The target was a helix-turn-helix domain protein from Cyanobacterium.

Target sequence: MTTEIINKNGKDYAVIPYDFYQKLIEDAEMLADIKAYDTAKNKSEETFPFEVVDSICLKGENPIKVYRQYRGISIIELSKKTKIDVQELEKIENNIYIATQKNLEKIAENLKIDLDMIT

Starting nanobody, numbered sequentially rather than by an antibody scheme: EVQLVESGGGLVQAGGFLRLSCELRGSSLSLSIMAWFRQAPGKEREFVAGMRVNTIYAEFVKGRFTISRDNAKSTVYLQMSSLKPEDTAIYFCARRRGFFPSGTESKYDYWGRGTQVTVSS

Predicted complex (target, then binder):
Amino acid sequence: MTTEIINKNGKDYAVIPYDFYQKLIEDAEMLADIKAYDTAKNKSEETFPFEVVDSICLKGENPIKVYRQYRGISIIELSKKTKIDVQELEKIENNIYIATQKNLEKIAENLKIDLDMIT
Amino acid sequence: EVQLVESGGGLVQAGGFLRLSCELRGSSLSLSIMAWFRQAPGKEREFVAGMRVNTIYAEFVKGRFTISRDNAKSTVYLQMSSLKPEDTAIYFCARRRGFFPSGTESKYDYWGRGTQVTVSS
Repeated sequence: MTTEIINKNGKDYAVIPYDFYQKLIEDAEMLADIKAYDTAKNKSEETFPFEVVDSICLKGENPIKVYRQYRGISIIELSKKTKIDVQELEKIENNIYIATQKNLEKIAENLKIDLDMIT
Repeated sequence: EVQLVESGGGLVQAGGFLRLSCELRGSSLSLSIMAWFRQAPGKEREFVAGMRVNTIYAEFVKGRFTISRDNAKSTVYLQMSSLKPEDTAIYFCARRRGFFPSGTESKYDYWGRGTQVTVSS
């Protein structure tokens, strides 16, 4: 892409395709959203590696799955701790259907994360 | 200012279909989590479907509804098929910033006024 620079009243202005401008605005908004999510994560005083944040924010992976794997807990172990059937947990982690508030509370408690991280 | 404008509701016979539309104004659709909720008379508002990167549905949908989007029109859709009388409700479009849909209505920062869907037997 070639960027044209025009000067008006002593100020330089860049002329760019509108679709390029829209992408720049969207990228800036995504960075702001990542920062806001990272700030909410830090409420628990625990710091997570960037790979965890990247998996959720950029790759769109289910946060329950990502945090479970980060804790080194098998889905069978989480099932036992939460008393949620393995099949139900699999459906939740694979985005088959949305978790209930009751199940989210149990999962957050047993993964030792703030509920806001998975709600 | 962010606004959500629903349309496409109406009266339909059981087994029929409808497509609901929700136009997002004042914010980027591609970065928004968009969801449909519904509220039947005397019941609490409940999650139906949501999307940003991936789609997710309430269990009761059972493949009958499809959420989709058209970024060029800044519009999200709910294609409803195999409609049942129990699907009768006001359907609301909702928006949240973030990275995955929520089934919790308080996590959404903007709401449409709703569109009535009535399914007769």

All structures and binding outcomes described here were predicted computationally, and none was measured.

## Design 1

V53I/N54T altered CDR2 of the starting nanobody, the first template. V53 had no stable target contact, and N54 only grazed target G60 and N95. The design was expected to be a stronger binder and became the template. I53 rested against target K59 and G60, while T54 met target N95 and hydrogen-bonded to the G60 backbone. Together they probably anchored a loosely engaged part of the loop.

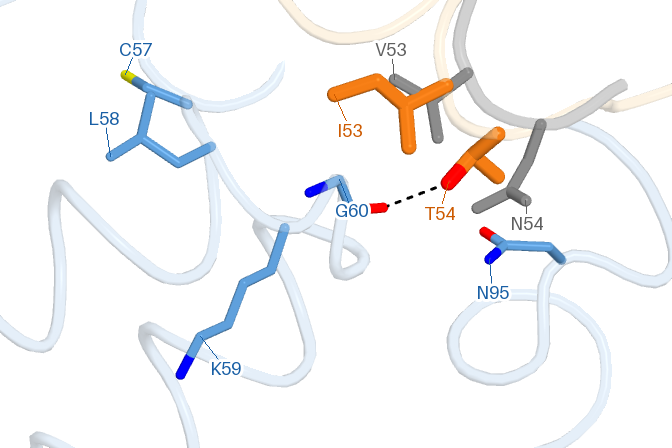
V53I/N54T near target K59, G60 and N95, with old side chains gray, new ones orange and target residues blue. These views use one predicted model apiece and draw its polar contacts as dashes; the text counts only contacts that most of the models share.

## Design 2

E59M replaced a CDR2 glutamate lying against target Y97. The mutation was computed to be roughly neutral and was not kept. Methionine made the same contact, suggesting that the ring needed a neighboring side chain more than a charge.

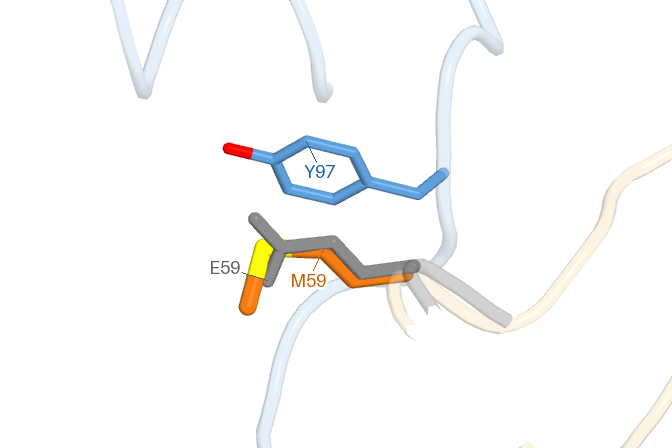
E59M beside target Y97.

## Design 3

L31G/I56V/R96S shortened one residue in each CDR. L31 had touched target E26 and M30, I56 had touched target N95, Y97 and I98, and R96 had hydrogen-bonded to the target T119 backbone. Predicted binding was about the same, and the template stayed. V56 retained its partners, whereas G31 and S96 had none. A new bond from nanobody R52 to the target C57 backbone may have offset the losses.

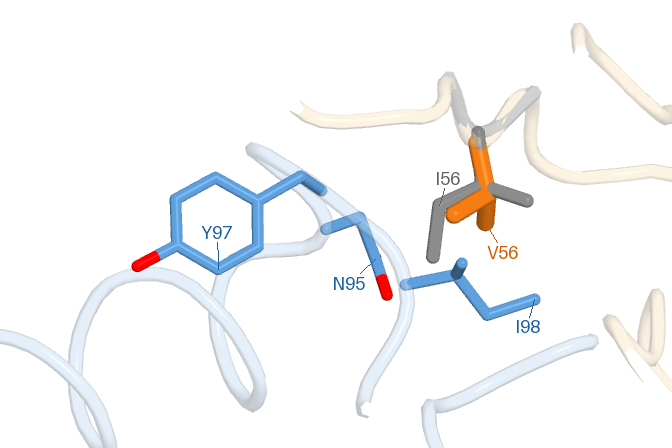
I56V beside target N95, Y97 and I98.

## Design 4

P101Y replaced a CDR3 proline that just brushed target I98. This was computed to be strongly unfavorable and was discarded. Tyrosine reached I98 no better, and although other contacts formed, nanobody T54 lost target G60 and N95, and nanobody Y57 lost its backbone bond to target I98. The mutation seemed to disturb CDR2 indirectly.

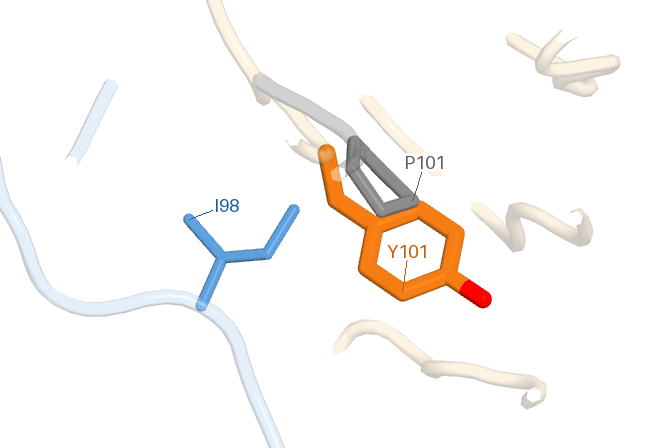
P101Y beside target I98.

## Design 5

P101M put a flexible side chain in place of the same proline, at the fringe of target I98. A much weaker binder was expected, and the mutation was dropped. No reliable binding geometry emerged. With both replacements faring poorly, proline's rigidity may have helped shape CDR3 in this template.

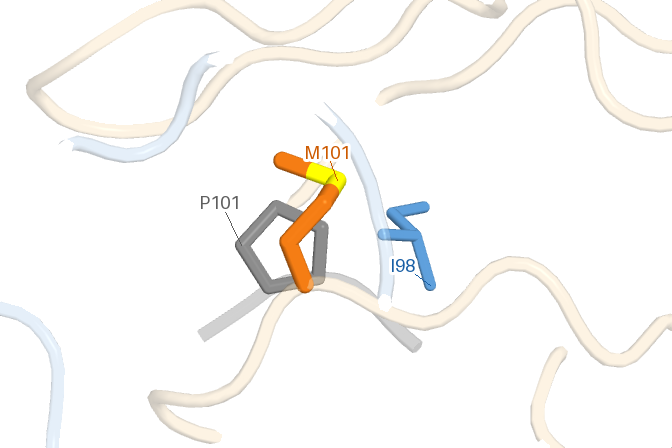
P101M beside target I98.

## Design 6

S28L/E59M/P101Y joined a CDR1 mutation to two earlier ones. S28 had hydrogen-bonded to target E26, E59 had lain against target Y97, and P101 had skimmed target I98. The combination was computed to be favorable and became the template.

L28 lay along target I25 and E26, M59 kept target Y97, and the Y101 backbone bonded to target T119. Nanobody R52 gained bonds to the backbone of target I56 and C57, while nanobody T54 switched its hydrogen bond from target G60 to N95. Leucine plausibly suited the nonpolar I25, but it was never tested alone, and the contrast with design 4 suggested that the effect of Y101 depended on context.

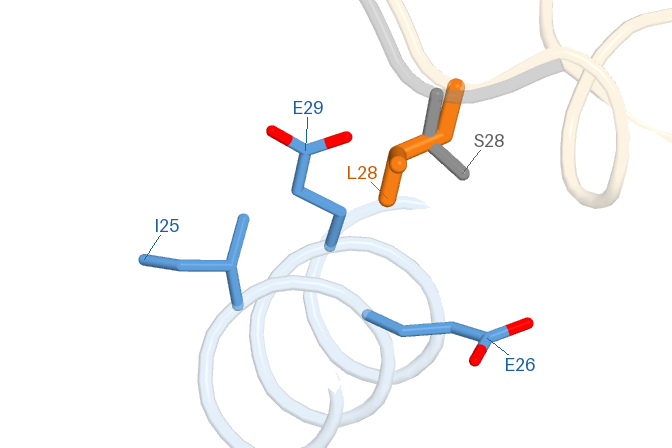
S28L beside target I25, E26 and E29.

## Design 7

I56Y/Y101W enlarged two residues. Nanobody I56 had contacted target N95, Y97 and I98, and the Y101 backbone had bonded to target T119. The design was expected to be a far weaker binder and was set aside. The complex was too uncertain to assign contacts, though either larger ring might have crowded the interface.

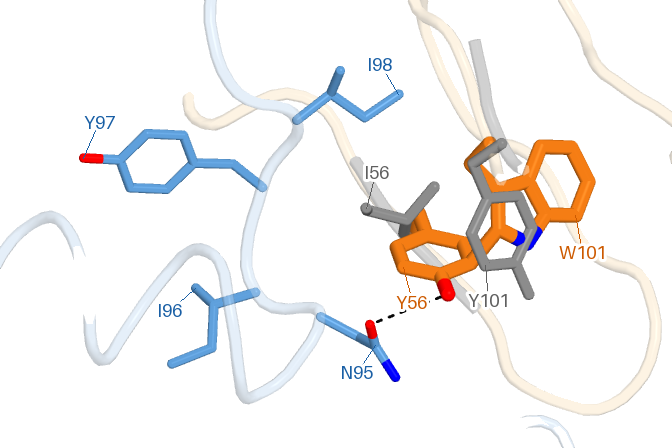
I56Y/Y101W near target N95, I96, Y97 and I98.

## Design 8

F99L changed a CDR3 residue surrounded by target M30, D33, I34, Y37 and C57. This single mutation was computed to be highly unfavorable, so F99 stayed. No dependable pose was found. Leucine preserved hydrophobicity, so the site probably required the size or flat face of an aromatic ring.

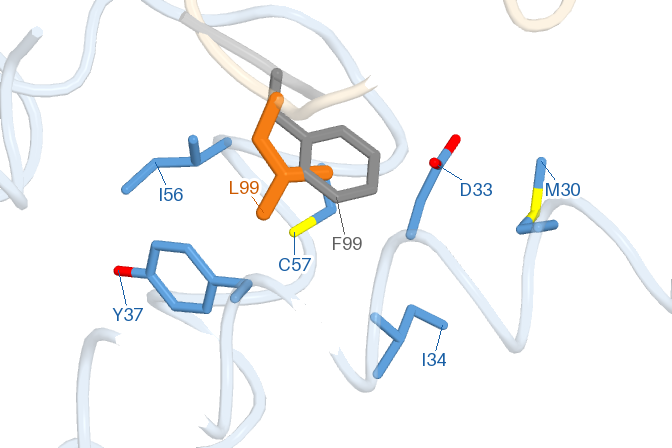
F99L among target M30, D33, I34, Y37 and C57.

## Design 9

L28Q/L31M/I53V changed three aliphatic residues. L28 had contacted target I25 and E26, L31 target E26, E29 and M30, and I53 target K59 and G60. Much weaker binding was expected, and the template was retained. The nanobody could not be placed with confidence. Poorer nonpolar packing was a possible cause, but no single mutation could be blamed.

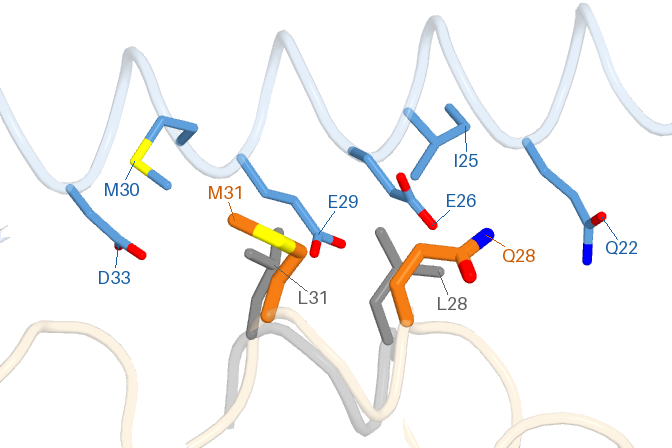
L28Q/L31M near target I25, E26, E29 and M30.

## Design 10

F100T replaced a CDR3 ring touching target Y37, I56, P63, M117, I118 and T119. The result was expected to be a stronger binder and served as the next template. Threonine kept target P63, I118 and T119 and hydrogen-bonded to the T119 backbone. Nanobody Y101 and S102 lost their bonds to that residue, and Y101 now met target N95. A small polar side chain apparently suited the target's C-terminus better than a broader hydrophobic contact did.

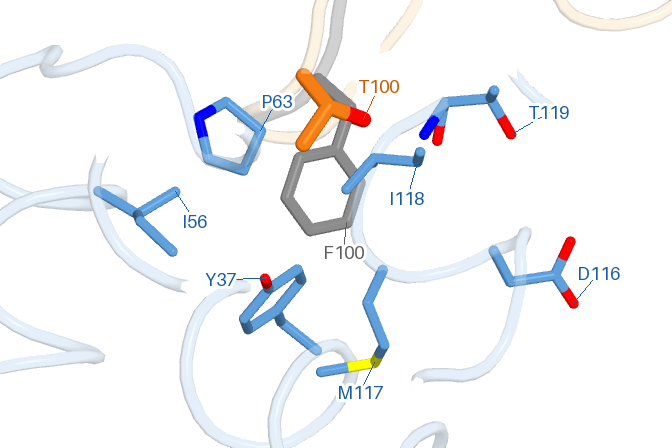
F100T among target Y37, P63, I118 and T119.

## Design 11

I53N/R97N introduced two asparagines. I53 had rested on target K59 and G60, and R97 had formed salt bridges with target E29 and D33. The pair was computed to be very unfavorable and was not adopted. Neither asparagine held a stable contact, and nanobody S30 and L31 lost contacts with target E26, E29 and M30. A short neutral amide probably could replace neither the nonpolar packing nor the charge pairing.

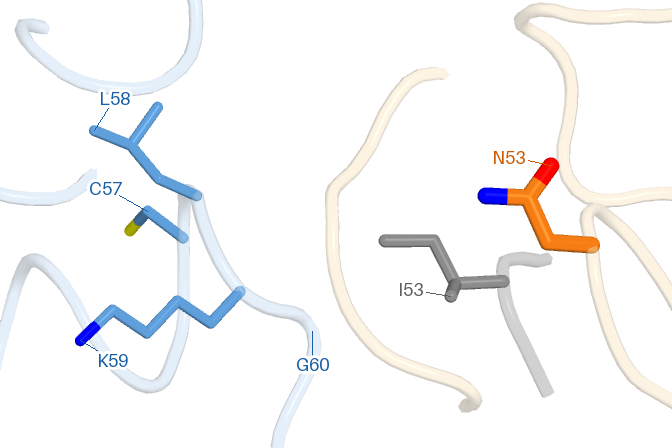
I53N near target C57, L58, K59 and G60.

## Design 12

R52Q/T54D/I56A remodeled CDR2. R52 had bonded to the backbone of target I56 and C57, T54 had bonded to target N95, and nanobody I56 had touched target N95, Y97 and I98. The expectation was a far weaker binder, and the template stood. Its placement was unreliable, perhaps because several CDR2 anchors were altered at once.

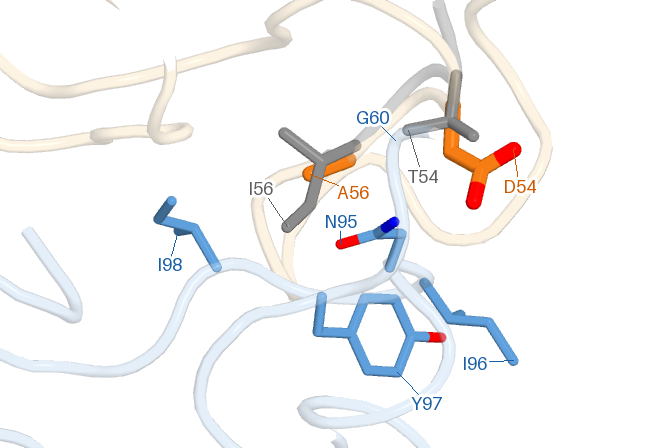
T54D/I56A overlaid on the template's pose, near target G60, N95, Y97 and I98.

## Design 13

R52T changed only the arginine that bonded to the backbone of target I56 and C57. It was computed to be strongly unfavorable and was left out. Threonine made no lasting contact, nanobody I53 lost target K59 and G60, and nanobody L31 lost target M30. Arginine's reach and hydrogen-bond donors likely suited the carbonyls at this helix end and steadied the neighboring packing.

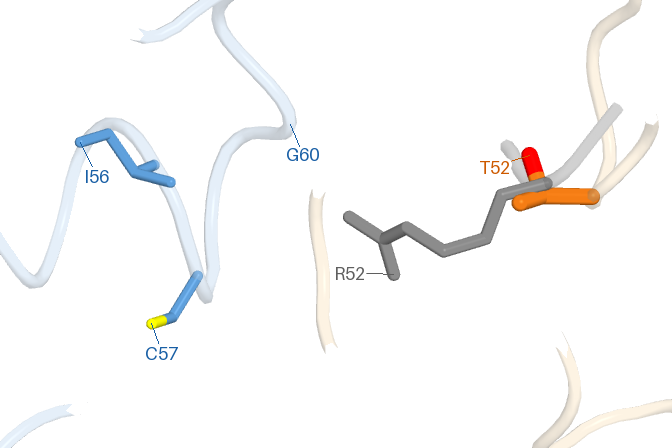
R52T near target I56, C57 and G60.

## Design 14

R52T/R97K/S102D added two CDR3 mutations to the same substitution. Besides the R52 backbone bonds, it involved the R97 salt bridges to target E29 and D33, and the slight contact of S102 with target I98 and T119. This design, too, was expected to be a much weaker binder and was discarded. It yielded no trustworthy complex. R52T alone could account for the decline, leaving the other two effects unresolved.

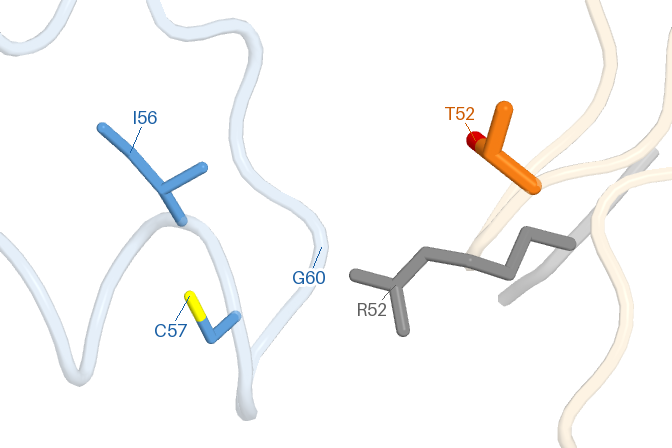
R52T overlaid on the template's pose, near target I56, C57 and G60.

## Design 15

In M59E/T100P/Y101F, the original residues had contacted target Y97 (M59), target P63, I118 and T119 (T100), and target N95 (Y101). Computation rated the set highly unfavorable, and none was kept. The binding mode was uncertain. Proline could not donate threonine's hydrogen bond and may have distorted CDR3, although its effect was not isolated.

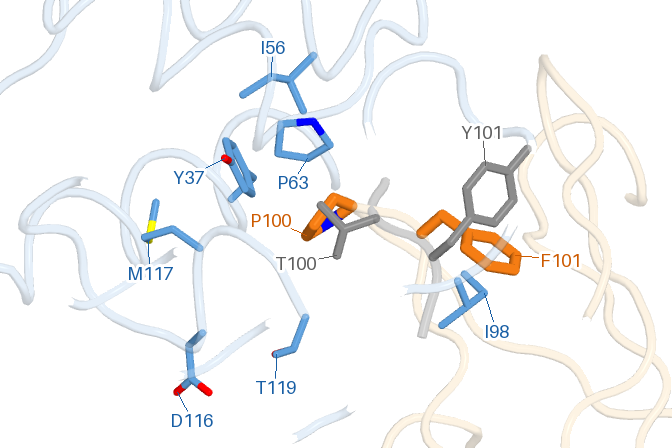
T100P/Y101F near target P63, I98 and T119.

## Design 16

L28S/S30Y/Y57R altered CDR1 and CDR2. L28 had lain against target E26, S30 had hydrogen-bonded to it, and Y57 had paired backbone to backbone with target I96 and I98. Far weaker binding was expected, so the template was unchanged. No credible pose was available to explain why. Arginine could in principle have kept the backbone bonds, so any harm at position 57 was presumably indirect.

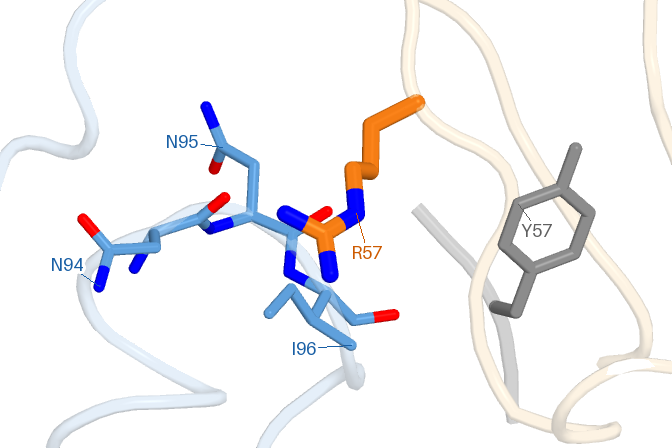
Y57R overlaid on the template's pose, near target N94, N95 and I96.

## Final design and target preferences

Design 10 was the best overall, carrying S28L/V53I/N54T/E59M/F100T/P101Y. It had a confidently modeled interface and was expected to be a much stronger binder than the starting nanobody.

Final sequence: EVQLVESGGGLVQAGGFLRLSCELRGSLLSLSIMAWFRQAPGKEREFVAGMRITTIYAMFVKGRFTISRDNAKSTVYLQMSSLKPEDTAIYFCARRRGFTYSGTESKYDYWGRGTQVTVSS

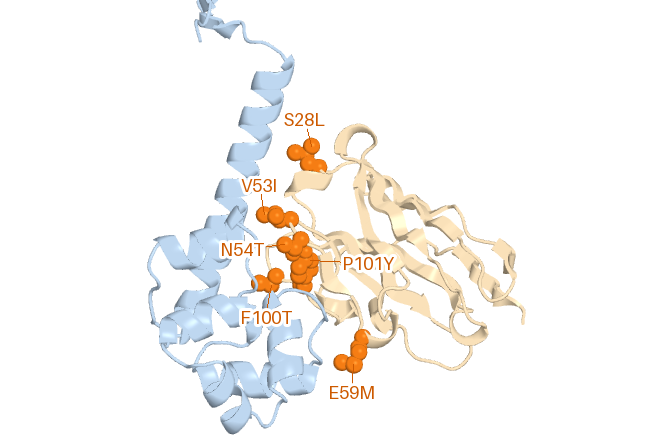
The final complex, with the target pale blue, the nanobody pale orange and side chains differing from the start as orange spheres.

Single mutations gave the clearest guidance. The predictions favored an aromatic residue at nanobody position 99 against target M30, I34 and Y37, a long hydrogen-bond donor at 52 for the backbone of target I56 and C57, and a small polar residue at 100 beside target T119.

With less certainty, they favored nanobody R97 opposite target E29 and D33, leucine at 28 and S30 near target E26, isoleucine at 53 on target K59 and G60, and threonine at 54 on target N95. A branched aliphatic residue at 56 and backbone pairing through Y57 held the target loop from N95 to I98. Nanobody position 59 tolerated glutamate or methionine, and positions 31 and 96 tolerated shortening in one combination.

The predictions disfavored shrinking nanobody R52 or F99, and replacing P101 without accompanying mutations.